Student: The target is the EH domain of Arabidopsis thaliana EH domain-containing protein 1: NQMIYKEWFEFSDSDGDGRITGNDAIKFFTMSNLPRPELKQIWAIADSKRQGYLGFKEFIVAMQLVSLAQTGHEISHEV
The starting nanobody, numbered sequentially, is: QVQLQESGGGLVQAGGSLRLSCAASGTDFGLYPYGWYRQAPGKQREWVAGILSNGLSFYADFVKGRFTISRDNAKNTVFLQMNSLKPEDTAVYYCNRPGPFLRLSELPWGKGTQVTVSS

The two are predicted to dock like this:
């Protein structure tokens, strides 16, 4: 949809098949530094069809969820 | 580059309601997620609610059930309907457009809109 999401999609799609698998998603989820329970929830919301992979539209949802979650997690994080 | 302007704050008694608005300037409003945040004096800014480009919305535990986030893509505006307000909701409220891997300090924050809830 947007150029930046397309760039992130292509980065995450390691074999270039147009599908972001769980293994592909680990690549960009790790960069978020979000706790694993949030990442599991984000995946479950994004992969609403339970297909085990994300297409481009589902990937946009995941990236937007990561974006929101990072702001909330940053605020709540106590070191 | 997006510019966001918050409005709709004011003084309200506990139990009352306010509707905040966040007007975005620029193109492509409908393609991005938006969030509402708040900061009380002497406290850190905290996330309140978020809404995705597809309309899915999410809320911090402390406001769930009392606030509703919404968006009007034709008017480039995000709203926060706040009901059953409590004195602890007193804060300056901000909206913003989060991006992946951007830290909170890297976001462009506006002046916000003051909400004051009296007992």
């Amino acid at each position: 949809n947007q150029m930046i999401y397309k760039e992130w999609f292509e980065f995450s799609d390691s074999d270039g098949d147009g599908r972001i698998t769980g293994n592909d998603a680990i690549k960009f989820f790790t960069m978020s530094n979000l706790p694993r329970p949030e990442l599991k929830q984000i995946w479950a919301i994004a992969d609403s069809k339970r297909q085990g992979y994300l297409g481009f539209k589902e990937f946009i949802v995941a990236m937007q969820l990561v974006s929101l979650a990072q702001t909330g997690h940053e605020i709540s994080h106590e070191v | 580059q997006v510019q966001l302007q918050e409005s709709g704050g004011g003084l309200v008694q506990a139990g009352g309601s306010l509707r905040l608005s966040c007007a975005a300037s620029g193109t492509d409003f409908g393609l991005y997620p938006y969030g509402w945040y708040r900061q009380a004096p002497g406290k850190q800014r905290e996330w309140v609610a978020g809404i995705l480009s597809n309309g899915l919305s999410f809320y911090a535990d402390f406001v769930k059930g009392r606030f509703t986030i919404s968006r009007d893509n034709a008017k480039n505006t995000v709203f926060l309907q706040m009901n059953s307000l409590k004195p602890e909701d007193t804060a300056v409220y901000y909206c913003n457009r989060p991006g992946p891997f951007l830290r909170l300090s890297e976001l462009p924050w506006g002046k916000g809109t003051q909400v004051t809830v009296s007992s």

Tutor: All structures and binding changes here are computational predictions, not observations.

Student: Would the nanobody changes L31T, F58L and F101N be a gain or a loss?

Tutor: A large predicted loss, with no reliable pose. L31 in CDR1 touches target Q2, F58 in CDR2 covers target I45, L65 and L68, and F101 in CDR3 meets target W8, M31, S32 and M63. Smaller or more polar replacements probably cover these largely greasy surfaces poorly.

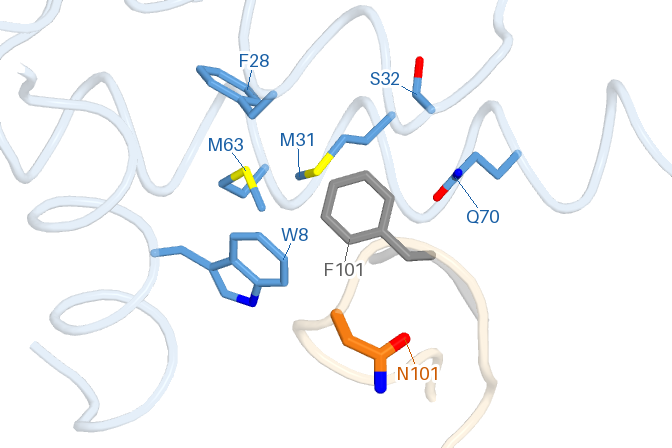
F101N on the starting pose near W8, M31 and M63, with the old side chain gray, the new orange and target residues blue. Here and below, any dashes link polar atoms that lie close in one sampled model; the discussion ignores those that don't recur across predictions.

Student: Can a variant with Y34L, G99Y and P100D out-bind the incumbent, still the starting design?

Tutor: No, it is predicted to fall far short, and its placement is uncertain. Y34 and G99 only graze the target, but P100 rests on target M63, where a charge may be unwelcome.

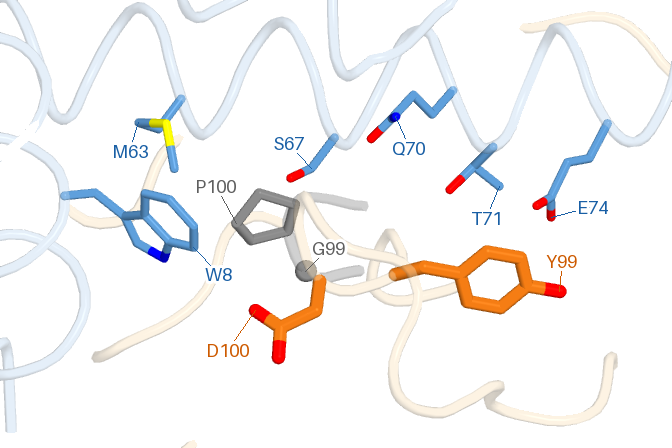
G99Y and P100D near target M63, S67 and Q70.

Student: Give me a call on L31V with L102Q: keep, cut, or indifferent?

Tutor: Keep; predicted binding improves, making this the incumbent. V31 trades target Q2 for N1 and adds a backbone hydrogen bond to target Y5, retaining the one to Q64. Q102 stays peripheral. The shorter valine may let CDR1 settle closer, though neither change is tested alone.

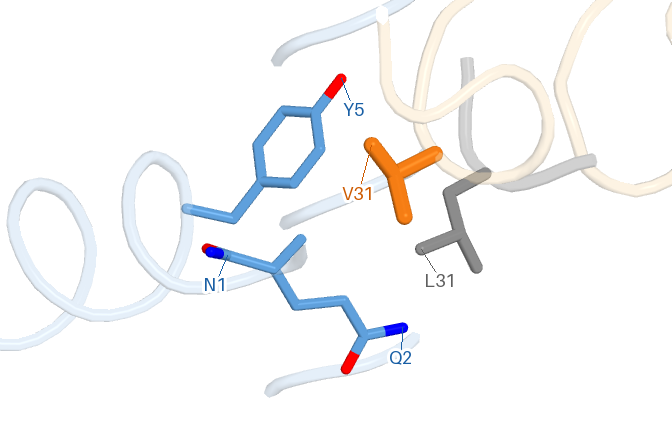
L31V beside target N1, Q2 and Y5.

Student: Are Y32F, G99L and F101M together a gain or a loss?

Tutor: A predicted gain, so they carry forward. F32 shifts from target I4 to Y5, while L99 reaches I4, giving up a backbone bond to target S67. M101 leaves target M63 but keeps W8, F28, M31 and S32. Flexible methionine may suit that hollow, as neighboring P100 picks up target Y5 and S67.

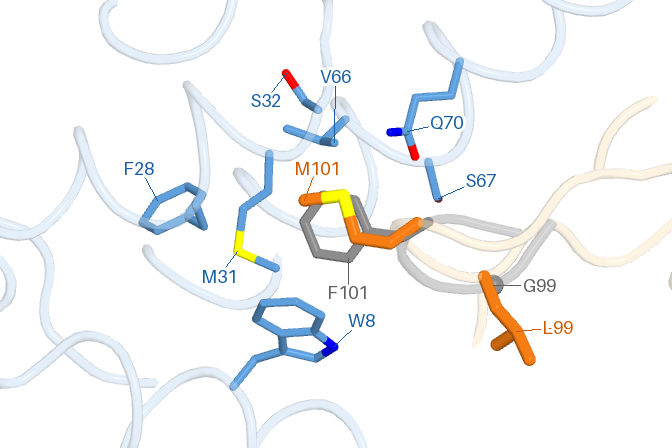
F101M and G99L near target W8, F28, M31 and S67.

Student: Can S53V with P98D beat the incumbent?

Tutor: No, predicted binding is far worse, without a dependable pose. Valine lacks the hydroxyl that S53 offers target Q64. P98 lies against target S67, L68 and T71, where burying aspartate would probably be costly.

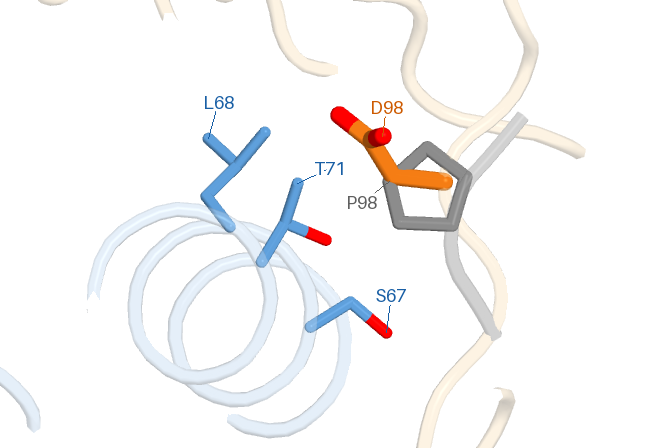
P98D beside target S67, L68 and T71.

Student: What is your call on F32L with G50Y?

Tutor: Cut; predicted binding worsens greatly. L32 nearly loses target Y5. Y50 reaches target L68 and bonds to the Q64 backbone, but framework Y37 loses its hydrogen bond to target T71. The added bulk may pry the nanobody out of position.

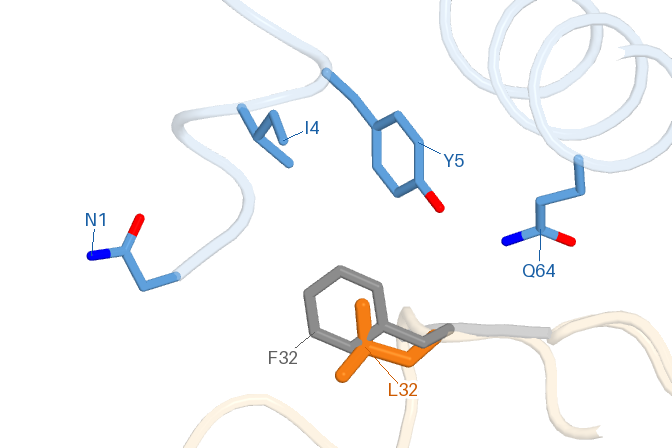
F32L near target I4, Y5 and Q64.

Student: Would V31G with L99G be a gain or a loss?

Tutor: A predicted loss. G31 keeps the backbone bond to target Q64 but abandons N1 and Q2. G99 regains the bond to target S67 but leaves I4. Backbone bonds apparently cannot make up for the missing side chains.

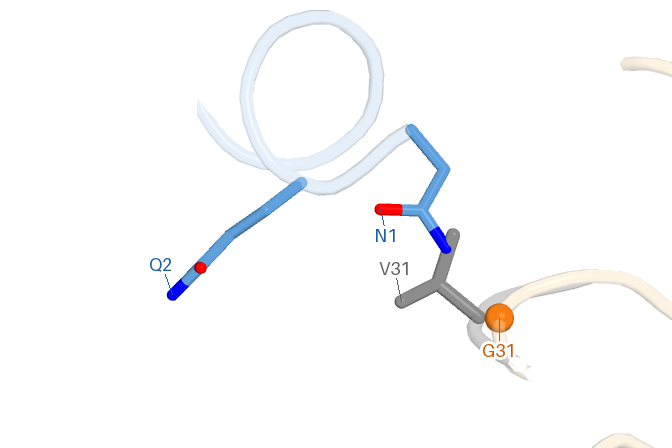
V31G beside target N1 and Q2.

Student: Can Y34W, S57T and L104N out-bind the incumbent?

Tutor: Yes, in the prediction, and this variant takes over. N104 in CDR3 keeps leucine's contacts with target T71 and the E74 backbone, and adds a hydrogen bond to the T71 backbone and packing against E74. That amide is a plausible reason, although W34 and T57, which make no lasting contact, could help indirectly.

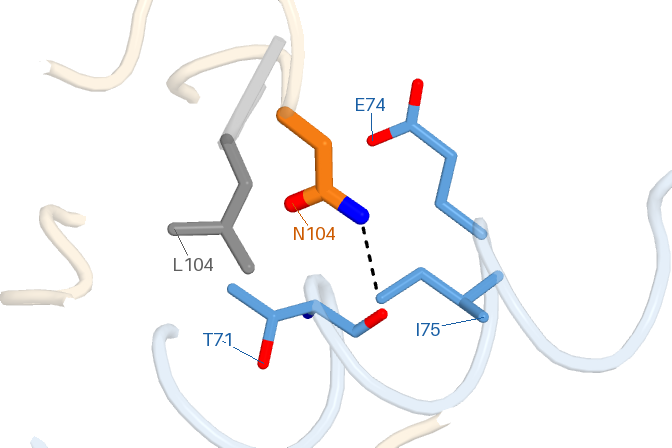
L104N beside target T71, E74 and I75.

Student: Keep or cut F32Y, S53G and L56I?

Tutor: Cut; predicted binding worsens. Y32 still meets target Y5, and position 56 contributes little contact either way. The clearest suspect is G53, which keeps the backbone bond to target Q64 but loses the side-chain one.

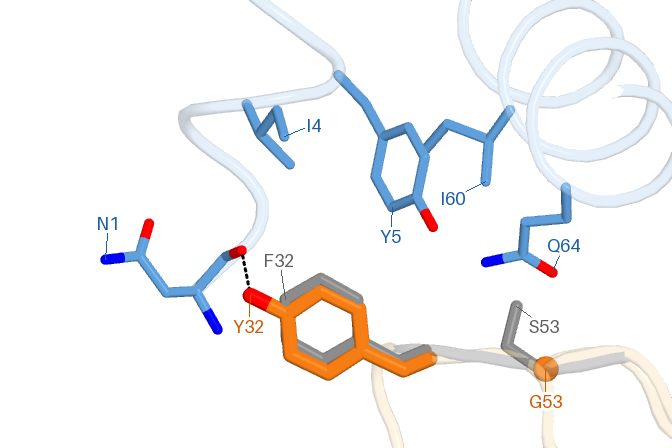
F32Y and S53G near target Y5 and Q64.

Student: Do P98S, L99F and L107I bring a gain or a loss?

Tutor: A large predicted loss. S98 bonds to target T71 and F99 reaches target I4, while I107 stays clear. But nanobody Y37 loses its T71 bond, and F32 leaves target Y5. Without proline's rigidity, the loop may sit differently.

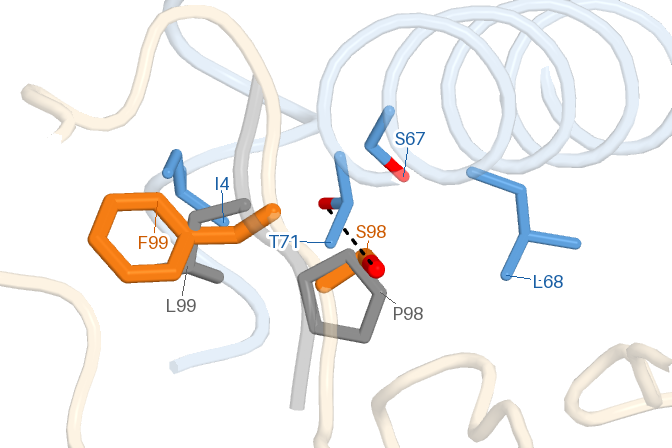
P98S and L99F near target I4, S67, L68 and T71.

Student: Can M101F, N104M and E106D outdo the incumbent?

Tutor: No, they are predicted to fall short. F101 gains target M63 but loses F28, and D106 stays off the interface. M104 reaches target I75 but cannot make asparagine's bond to the T71 backbone, which may matter more.

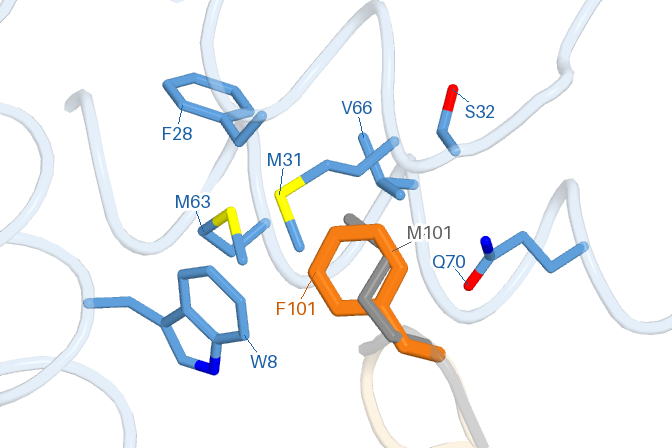
M101F near target W8, F28, M31 and M63.

Student: Your call on V31L, M101F and N104L?

Tutor: Cut; these reversions make predicted binding far worse. F101 spreads onto target M63 and V66, but L31 loses target N1, L104 loses the bond to the T71 backbone, and P98 slips off T71. Wider contact need not mean better fit.

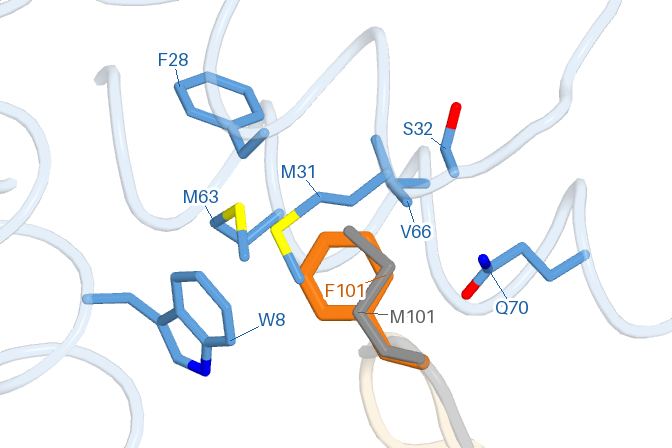
M101F near target F28, M63 and V66.

Student: Would N54V, L99T and P100F be a gain or a loss?

Tutor: A predicted loss. V54 gains target V61, and T99 remains marginal. F100 reaches target W8 and F28 just as M101 loses them, which suggests that the ring displaces its neighbor from the hollow.

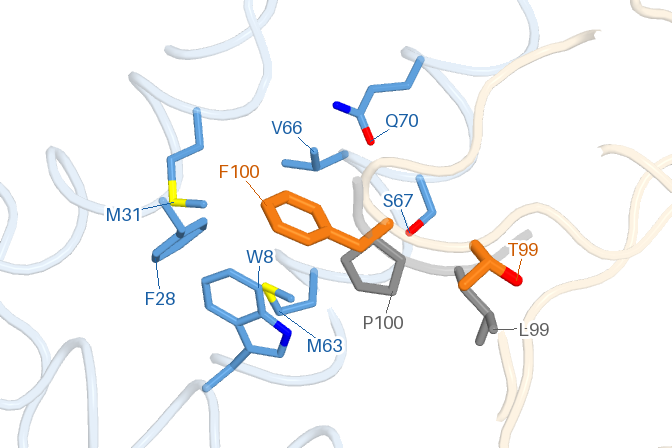
P100F and L99T near target W8, F28, M63 and S67.

Student: Can L52Y, P100V and L107I out-bind the incumbent?

Tutor: No, they fall far short in the prediction, and no convincing pose emerges. L107 is peripheral, but tyrosine may be too large for L52's place against target Q64 and L65, and valine lacks P100's backbone constraint.

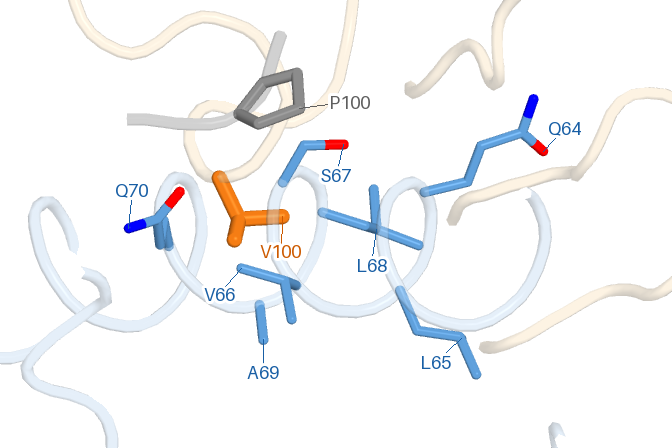
P100V on the incumbent's pose near target V66, S67 and Q70.

Student: Keep or cut D28T with L52D?

Tutor: Cut; predicted binding is far worse, and the pose is unresolved. D28 touches only target N1. The likelier problem is replacing L52 with a charge beside nonpolar target L65.

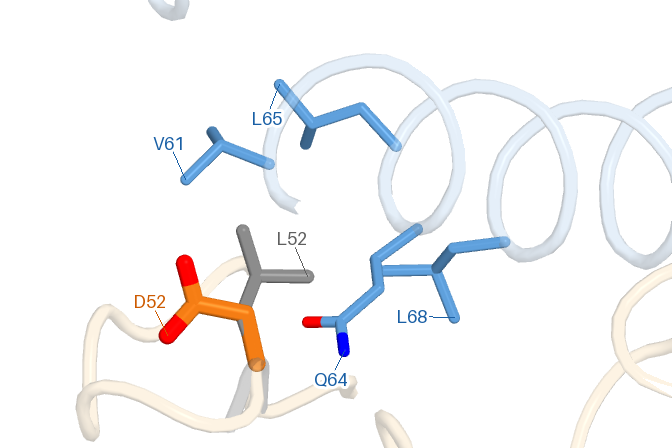
L52D on the incumbent's pose near target Q64, L65 and L68.

Student: Are G50N, P98G and L107D a gain or a loss?

Tutor: A large predicted loss. N50 gains target L68, but G98 gives up L68 and T71, and D107 makes no lasting contact. Nanobody Y37 again loses its T71 bond, perhaps because a looser loop or a crowded position 50 shifts the framework.

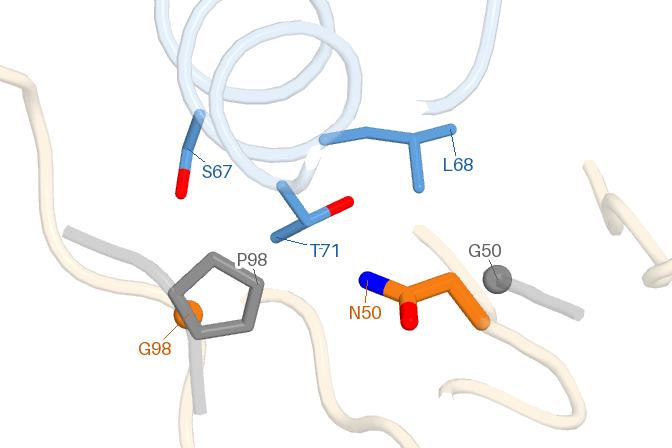
P98G and G50N near target S67, L68 and T71.

Student: Can V31I, M101F and N104L beat the incumbent?

Tutor: No, predicted binding is far weaker. I31 keeps valine's contacts and F101 adds target M63, yet L104 lacks the bond to the T71 backbone, and P98 leaves T71. With either leucine or isoleucine at 31, the pairing of F101 and L104 fares badly, which casts suspicion on that pair.

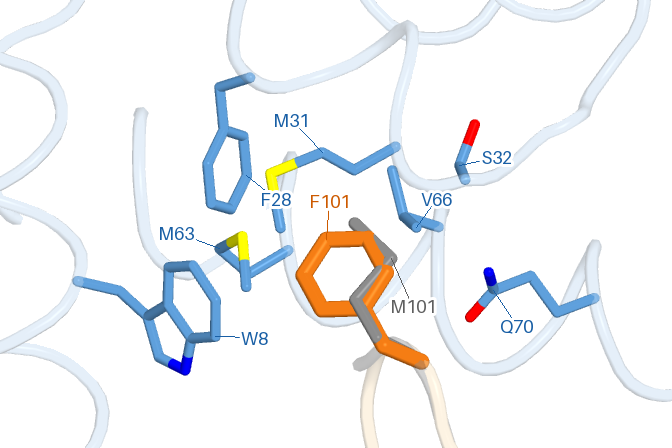
M101F near target W8, F28, M31 and M63.

Student: Which design is best overall?

Tutor: The one carrying L31V, Y32F, Y34W, S57T, G99L, F101M, L102Q and L104N. It is predicted to bind far better than the start, with a confidently modelled interface: QVQLQESGGGLVQAGGSLRLSCAASGTDFGVFPWGWYRQAPGKQREWVAGILSNGLTFYADFVKGRFTISRDNAKNTVFLQMNSLKPEDTAVYYCNRPLPMQRNSELPWGKGTQVTVSS

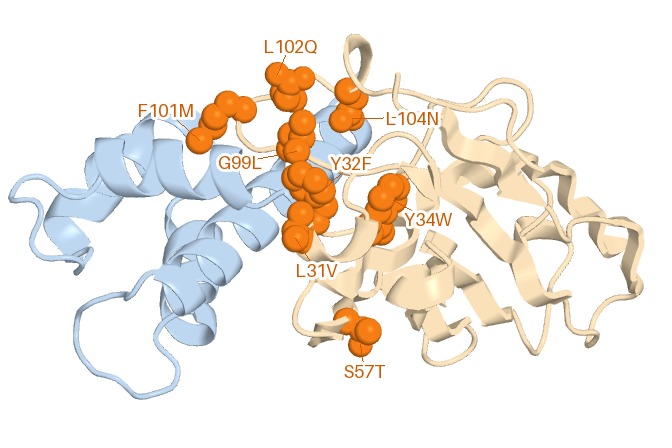
The whole final complex, with the target pale blue, the nanobody pale orange and changed side chains as orange spheres.

Student: What does this target want from a binder?

Tutor: The predictions favor nonpolar packing held in place by hydrogen bonds. They favor flexible methionine at 101 for the target's hollow of W8, F28, M31 and S32, and prolines at 98 and 100 along the helix bearing target S67. Nanobody L52 and F58 cover target L65, while compact V31 and aromatic F32 meet the target's N-terminal end. Target Q64 is best served by a hydroxyl at 53, and target T71 by Y37 and an amide at 104.

They disfavor charges at 52, 98 and 100, bulk at 50, 52 and 100, and trimming 31 or 53 to glycine, as well as extra contact that costs the bonds to target T71. Since every variant combines changes, each single-position preference remains an inference.